The target was a BolA family transcriptional regulator from Pseudomonadota.

Target sequence: MSVIISAQAMDAALRQRLAPTRLEVIDESYQHAGHAGANDSGVGTHFRVRIAGPAFDGKTRVARHRLVYDALQDFIDQGVHAIAIEVL

Starting nanobody: QVQLQESGGGLVQPGGSLRLSCAASGFTLSDADNYWVRQAPEKGLEWVSTIESDDGKIYYKESVKGRFTVSRDNAKNTLYLQMNSLKPEDAAQYYCATLLFLSDSESVVYRGQGTQVTVSS

Predicted complex (target, then binder):
């Protein structure tokens, strides 16, 4: 079975692993397409995760963001430069 | 443009040592939390160590305590992982990663391309 590394796949994994009450996963690679010298070949290089849920209750800033990072580790390919994380 | 570039991997015998480097550009490492993580072929990504931006507190995965040392050279904007007493189970692709805080509720994770550590007799 082939897995498409995409915003949709990240969304599905985060829903399964963290049971969020609010979640958006956005491919923001187009925001970086305009600066000179960047590799703008259209690959998914920059993503934004906006997430809220009870899994974050009582956690420090580091622990909340680490939790999101750990839930995504299986899907991060070598072409992804950045994941922006917003814990709402 | 943010970049992280790992180096220093290689082939060593059990009990040997390696020092990994992670050179950062486009941001200041001391403004972020810095991580070493690793991935073996049959395992998921595994956390190894953290150095926090706020107080410089350092944490290690229990299985590497006493053998691995993370450090940061702010003048060179470079993170290091000194690995001693290497075991076959330490063989992996090693990545540096950083969590750069933009606000109380927003951060960005950057991760490098990795460097391979092979441990064989």
């Amino acid at each position: 079975m082939s897995v498409i590394i995409s915003a949709q796949a990240m969304d599905a994994a985060l829903r399964q692993r963290l049971a969020p009450t609010r979640l958006e996963v956005i491919d923001e690679s187009y925001q970086h397409a305009g600066h000179a010298g960047a590799n703008d070949s259209g690959v998914g290089t920059h993503f934004r995760v906006r997430i809220a849920g009870p899994a974050f209750d009582g956690k420090t800033r580091v622990a909340r963001h680490r939790l999101v990072y750990d839930a995504l580790q299986d899907f991060i390919d070598q072409g992804v430069h950045a994941i922006a994380i917003e814990v709402l | 443009q943010v970049q992280l570039q790992e180096s220093g991997g290689g082939l060593v015998q059990p009990g040997g040592s390696l020092r990994l480097s992670c050179a950062a550009s486009g941001f200041t490492l001391s403004d972020a939390d810095n991580y070493w993580v690793r991935q073996a072929p049959e395992k998921g990504l595994e956390w190894v160590s953290t150095i926090e931006s706020d107080d410089g507190k350092i944490y290690y995965k229990e299985s590497v305590k006493g053998r691995f040392t993370v450090s940061r050279d702010n003048a060179k904007n470079t993170l290091y992982l000194q690995m001693n007493s290497l075991k076959p189970e330490d063989a992996a692709q090693y990545y540096c990663a950083t969590l750069l805080f933009l606000s109380d509720s927003e951060s960005v994770v950057y991760r490098g391309q990795g460097t391979q550590v092979t441990v064989s007799s």

All structures and changes in binding described here were computed, not measured.

## Mutant 1: S107P

With S107P in place, the binder was predicted to bind worse, so the starting design remained the running best. Ser107, in the binder's CDR3 loop (numbering is sequential along each chain), had hydrogen-bonded to target His65 and paired backbone to backbone with target Ile85. Proline lacks both a hydroxyl and a backbone NH, which may explain why the mutant could not be placed reliably.

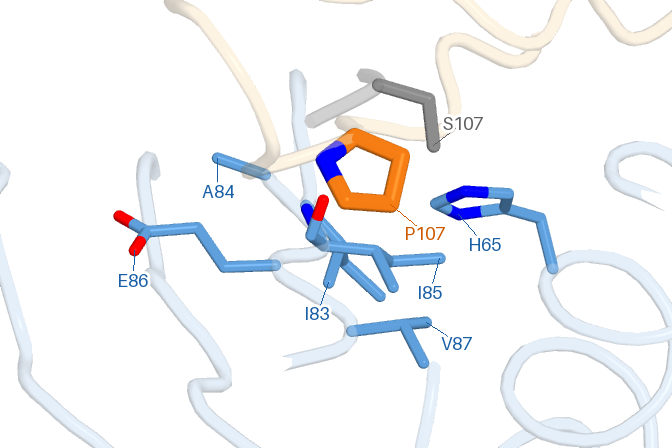
S107P laid onto the earlier pose near target His65 and Ile85, with the old side chain gray, the new one orange and target residues blue. Throughout, dashed lines are the polar contacts of just the one model drawn; the text counts only contacts that most of the models share.

## Mutant 2: D33S+V109Y

D33S+V109Y raised predicted affinity greatly and became the running best. In CDR1, Asp33 had only grazed target Val62, and serine made no lasting contact. In CDR3, Tyr109 kept valine's packing against target Tyr69 and its backbone bond to target Ile83, while also reaching target Ile76. Binder Ser107 gained hydrogen bonds to target Tyr69, and binder Asp104 gained one to target His65, which binder Leu99 stopped touching. The larger ring probably covered more nonpolar surface, though neither edit was tested alone.

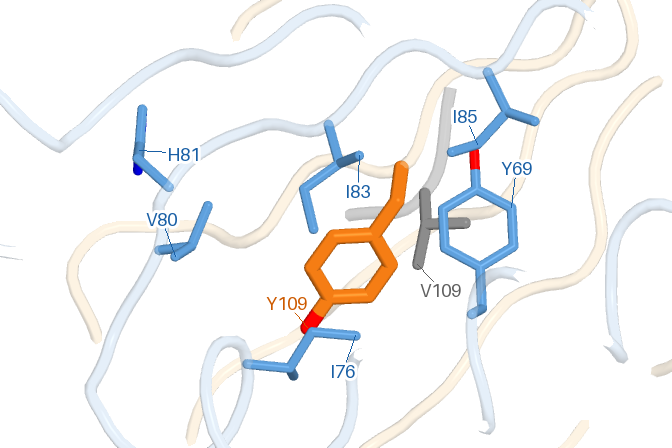
V109Y beside target Tyr69, Ile76 and Ile83.

## Mutant 3: S105T+V108I

In the model, S105T+V108I left binding about the same, and neither edit was kept. Each added one carbon to a CDR3 side chain without finding a new partner: Thr105 retained the backbone bond to target Val87, and Ile108 rested on target Ala84 as valine had.

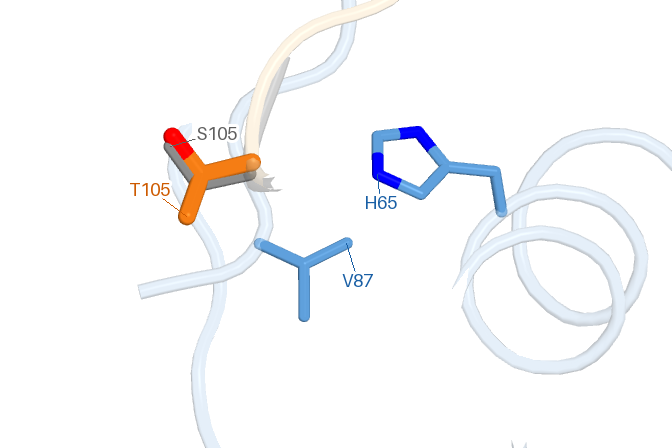
S105T near target His65 and Val87.

## Mutant 4: E52W

Carrying E52W, the binder was expected to bind worse than the running best. Glu52 in CDR2 had just brushed target Arg66, and tryptophan found no stable contact. Binder Asp104 also lost its bond to target His65. Removing a negative charge near an arginine may have cost some attraction.

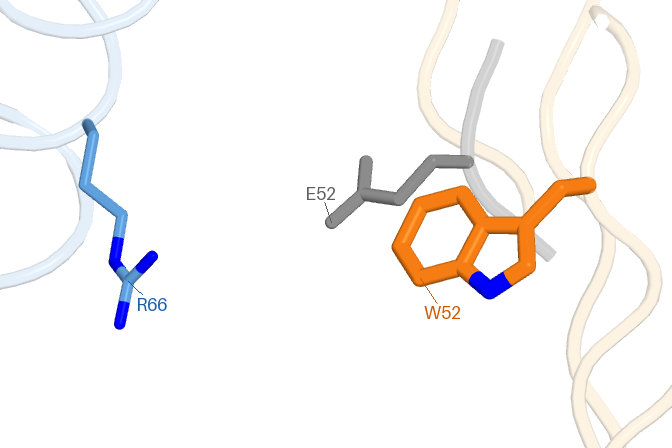
E52W near target Arg66.

## Mutant 5: E106H+S107D

E106H+S107D sharply lowered predicted affinity and gave no dependable binding arrangement. Binder Glu106 had formed a salt bridge with target Arg48, despite lying against the like-charged target Glu86. Binder Ser107 had hydrogen-bonded to target His65 and Tyr69. Histidine cannot supply the bridge's negative charge, and aspartate cannot normally donate a side-chain hydrogen bond, so either edit could have hurt.

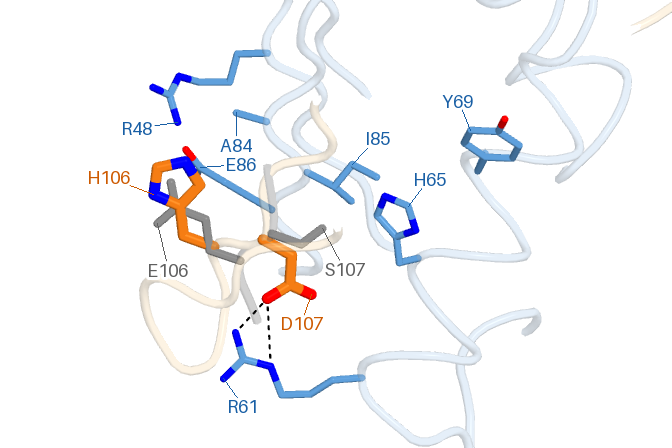
E106H+S107D among target Arg48, His65, Tyr69 and Glu86.

## Mutant 6: S105G+S107D

As modelled, S105G+S107D left the binder far worse at binding, with its placement uncertain. Binder Ser105 had bonded to target Val87 through its backbone, which glycine could do too, although with more flexibility. Two large losses now shared S107D, suggesting that a charge fitted poorly beside target His65 and Tyr69, but that edit was never isolated.

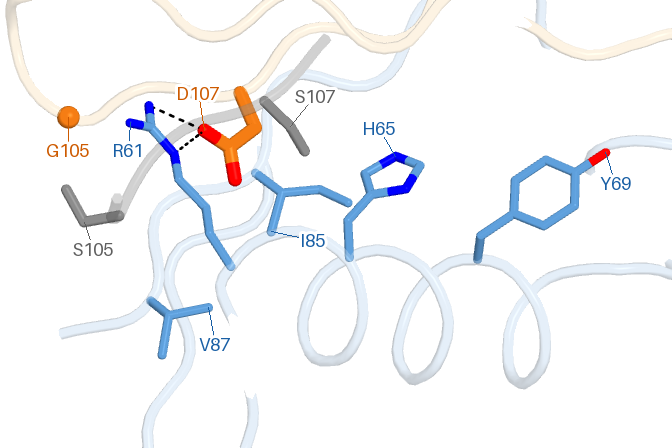
S105G+S107D near target His65, Tyr69, Ile85 and Val87.

## Mutant 7: V108W+Y109L

With V108W+Y109L, predicted binding was weaker. Binder Trp108 spread across target Ala82, Ile83 and Ala84, where valine had touched only the last. Binder Leu109 still met target Tyr69 but not Ile76, and binder Ser107 lost its backbone bond to that tyrosine. Either the extra packing failed to offset these losses, or tryptophan was itself a poor fit.

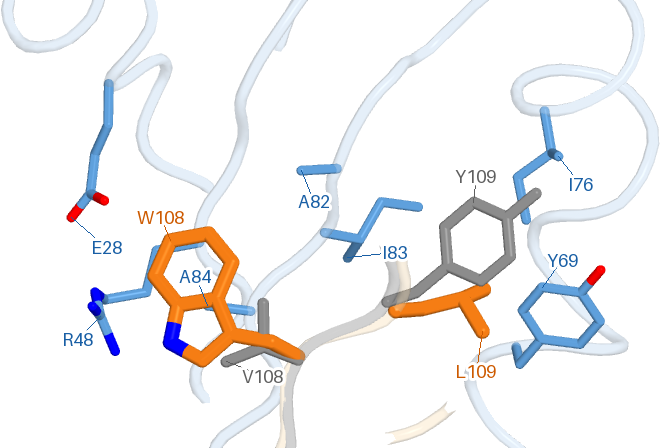
V108W+Y109L against target Tyr69, Ile76, Ala82, Ile83 and Ala84.

## Mutant 8: F101H+S105T

F101H+S105T reduced computed affinity. In CDR3, His101 lay against target Arg61, Val62 and His65 just as phenylalanine had, and Thr105 kept the backbone bond to target Val87. Since S105T had been tolerated in mutant 3, the likelier cause was the more polar ring at 101, on a patch that seemed to prefer a hydrophobic one.

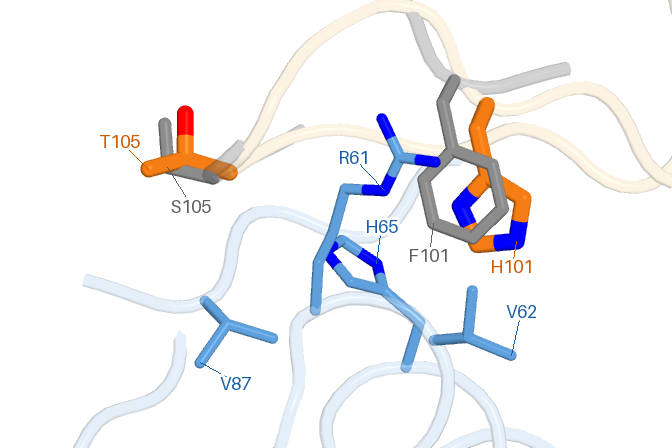
F101H+S105T beside target Arg61, Val62, His65 and Val87.

## Mutant 9: V108L

In the model, V108L made the binder better at binding, and this mutant became the running best. Leucine sat on target Ala84, as valine had, while binder Asp104 lost its bond to target His65. These contacts did not explain the gain. Leucine branches farther from the backbone and may have settled more comfortably over the small alanine.

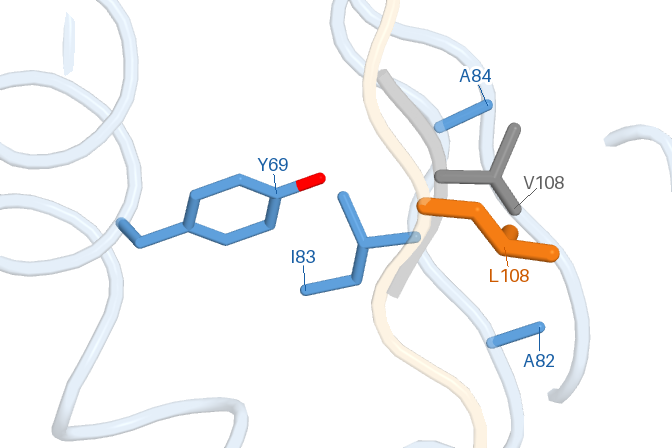
V108L near target Ala82, Ile83 and Ala84.

## Mutant 10: I58K

With I58K in place, the binder was predicted to bind about as well as before, and the edit was dropped. Neither residue at this CDR2 position held a contact with the target, which probably made the new charge easy to accommodate.

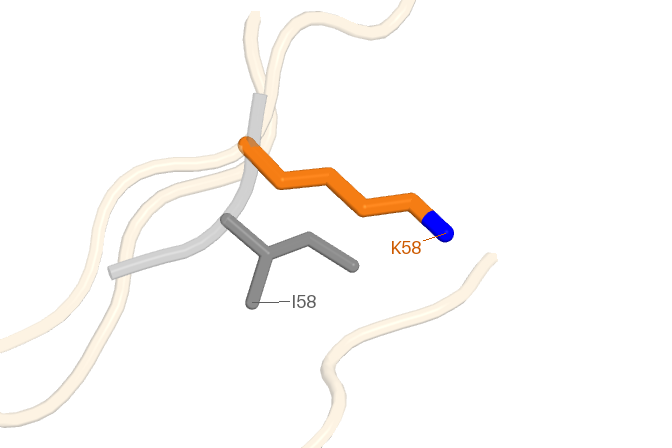
I58K, with no target residue close enough to draw.

## Mutant 11: L108I

L108I lowered predicted affinity. Contact with target Ala84 persisted, and binder Asp104 even recovered its bond to target His65. Because leucine and isoleucine are isomers, the result pointed to shape: branching next to the backbone seemed to suit this spot less well.

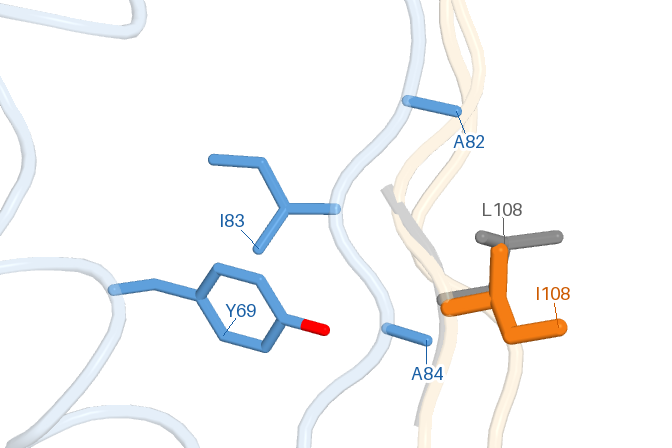
L108I near target Ala82, Ile83 and Ala84.

## Mutant 12: S105I+L108V

S105I+L108V appeared to leave the modelled binder worse at binding. Binder Ile105 preserved serine's backbone bonds in the running best, to target His65 and Val87, and binder Val108 still touched target Ala84. Undoing the favorable leucine edit could account for the loss, so the effect of S105I remained unclear.

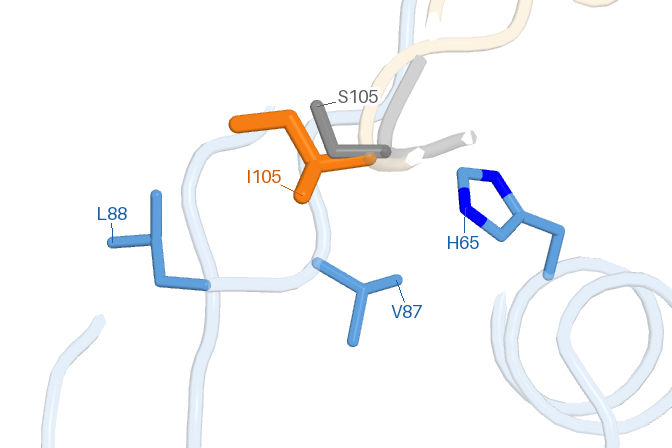
S105I beside target His65, Val87 and Leu88.

## Mutant 13: Y109D

With Y109D, the binder was expected to bind less well. Aspartate kept contact with target Tyr69 and the backbone bond to target Ile83, but no longer reached target Ile76. Binder Leu99 and Ser107 also lost their contacts with that tyrosine. New contacts from binder framework residues Gln39 and Leu45, around target Ile76 and Asp77, did not compensate. A short, charged side chain probably suited this nonpolar surface poorly.

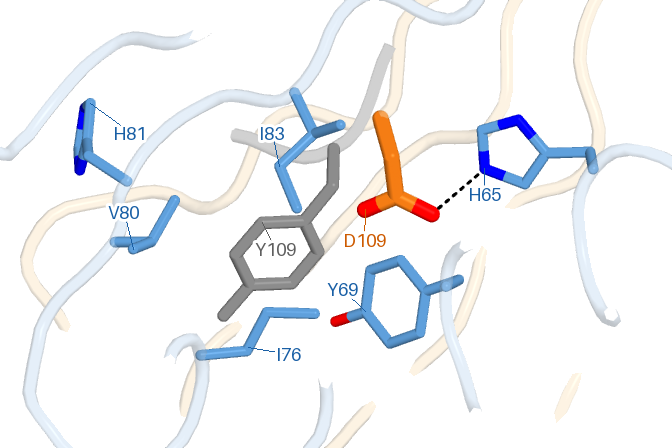
Y109D among target Tyr69, Ile76 and Ile83.

## Mutant 14: S105T+Y109H

S105T+Y109H decreased computed affinity. Binder Thr105 retained serine's backbone bonds, and binder His109 kept tyrosine's contacts except the one with target Ile76. The smaller, more polar ring was the likelier cause, although the edits came together.

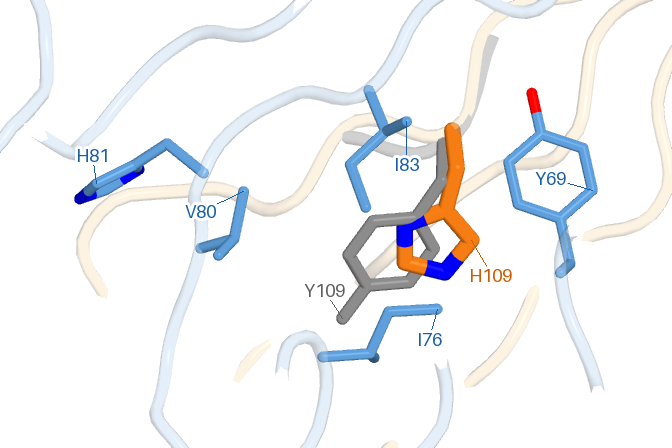
Y109H near target Tyr69, Ile76 and Ile83.

## Mutant 15: D55G+L99F

In the model, D55G+L99F improved binding, and both edits joined the running best. Position 55 in CDR2 had no persistent target contact before or after. In CDR3, Phe99 leaned on target Tyr69, as leucine had. An aromatic ring may have packed better there, but an indirect contribution from glycine could not be excluded.

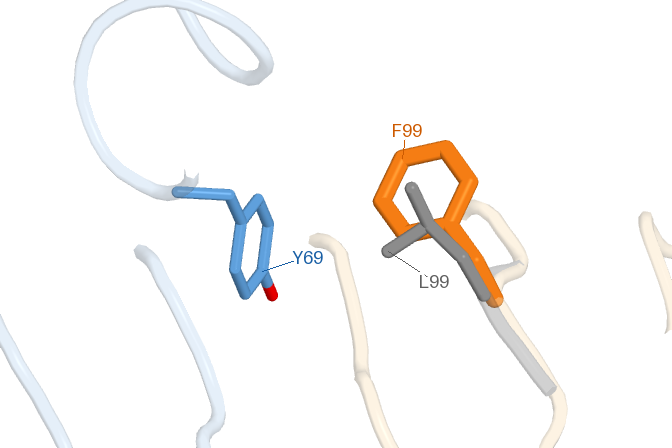
L99F beside target Tyr69.

## Mutant 16: F99L+Y109L

With F99L+Y109L in place, predicted binding worsened. Both leucines touched target Tyr69, and this time binder Leu109 also reached target Ile76. It even added a backbone bond to that tyrosine, as binder Ser105 did to target His65. Lost partners therefore did not explain the result; aromatic rings may simply have covered the surface better.

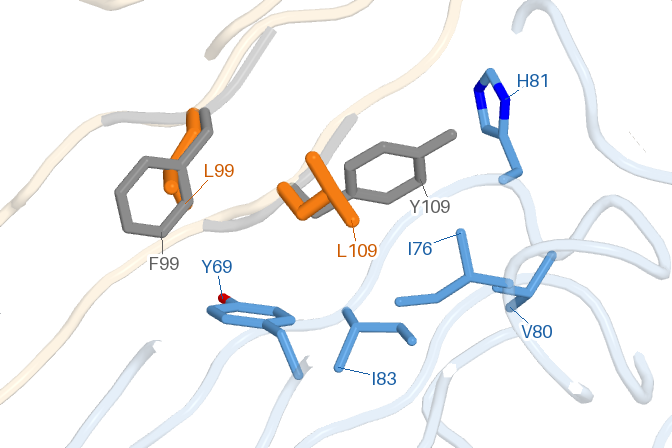
F99L+Y109L against target Tyr69, Ile76 and Ile83.

## The final design

Mutant 15 was the best overall. It carried D33S+D55G+L99F+V108L+V109Y and was predicted to bind far better than the starting nanobody, with a confidently modelled interface.

Final sequence: QVQLQESGGGLVQPGGSLRLSCAASGFTLSDASNYWVRQAPEKGLEWVSTIESDGGKIYYKESVKGRFTVSRDNAKNTLYLQMNSLKPEDAAQYYCATFLFLSDSESLYYRGQGTQVTVSS

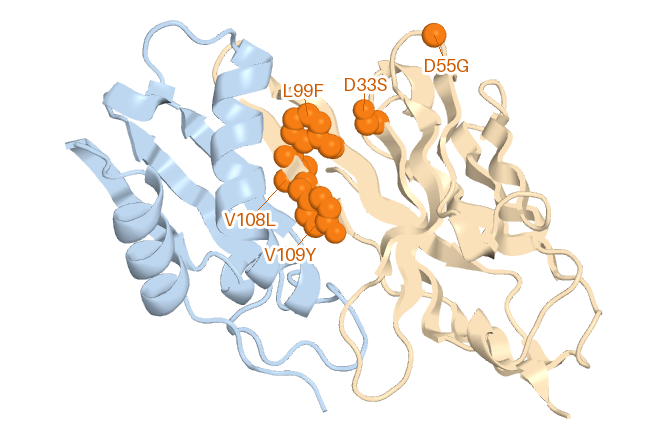
The final complex, with the target pale blue, the binder pale orange and side chains that differ from the start as orange spheres.

## What the target wanted

The predictions favored a CDR3 that paired its backbone with the target's strand, joining binder positions 105, 107 and 109 to target Val87, Ile85 and Ile83. Along that stretch, they favored a small hydroxyl side chain, Ser107, against target His65 and Tyr69; leucine at 108 over target Ala84; and a large aromatic, Tyr109, spanning target Tyr69 and Ile76. Paired edits gave less direct support to hydrophobic rings at binder 99 and 101, facing the target's helical surface, and to binder Glu106 opposite target Arg48.

The binder choices to avoid, by these predictions, were proline and probably aspartate at 107, valine or isoleucine in place of Leu108, smaller or charged residues at 109, tryptophan at 52, and probably histidine at 101.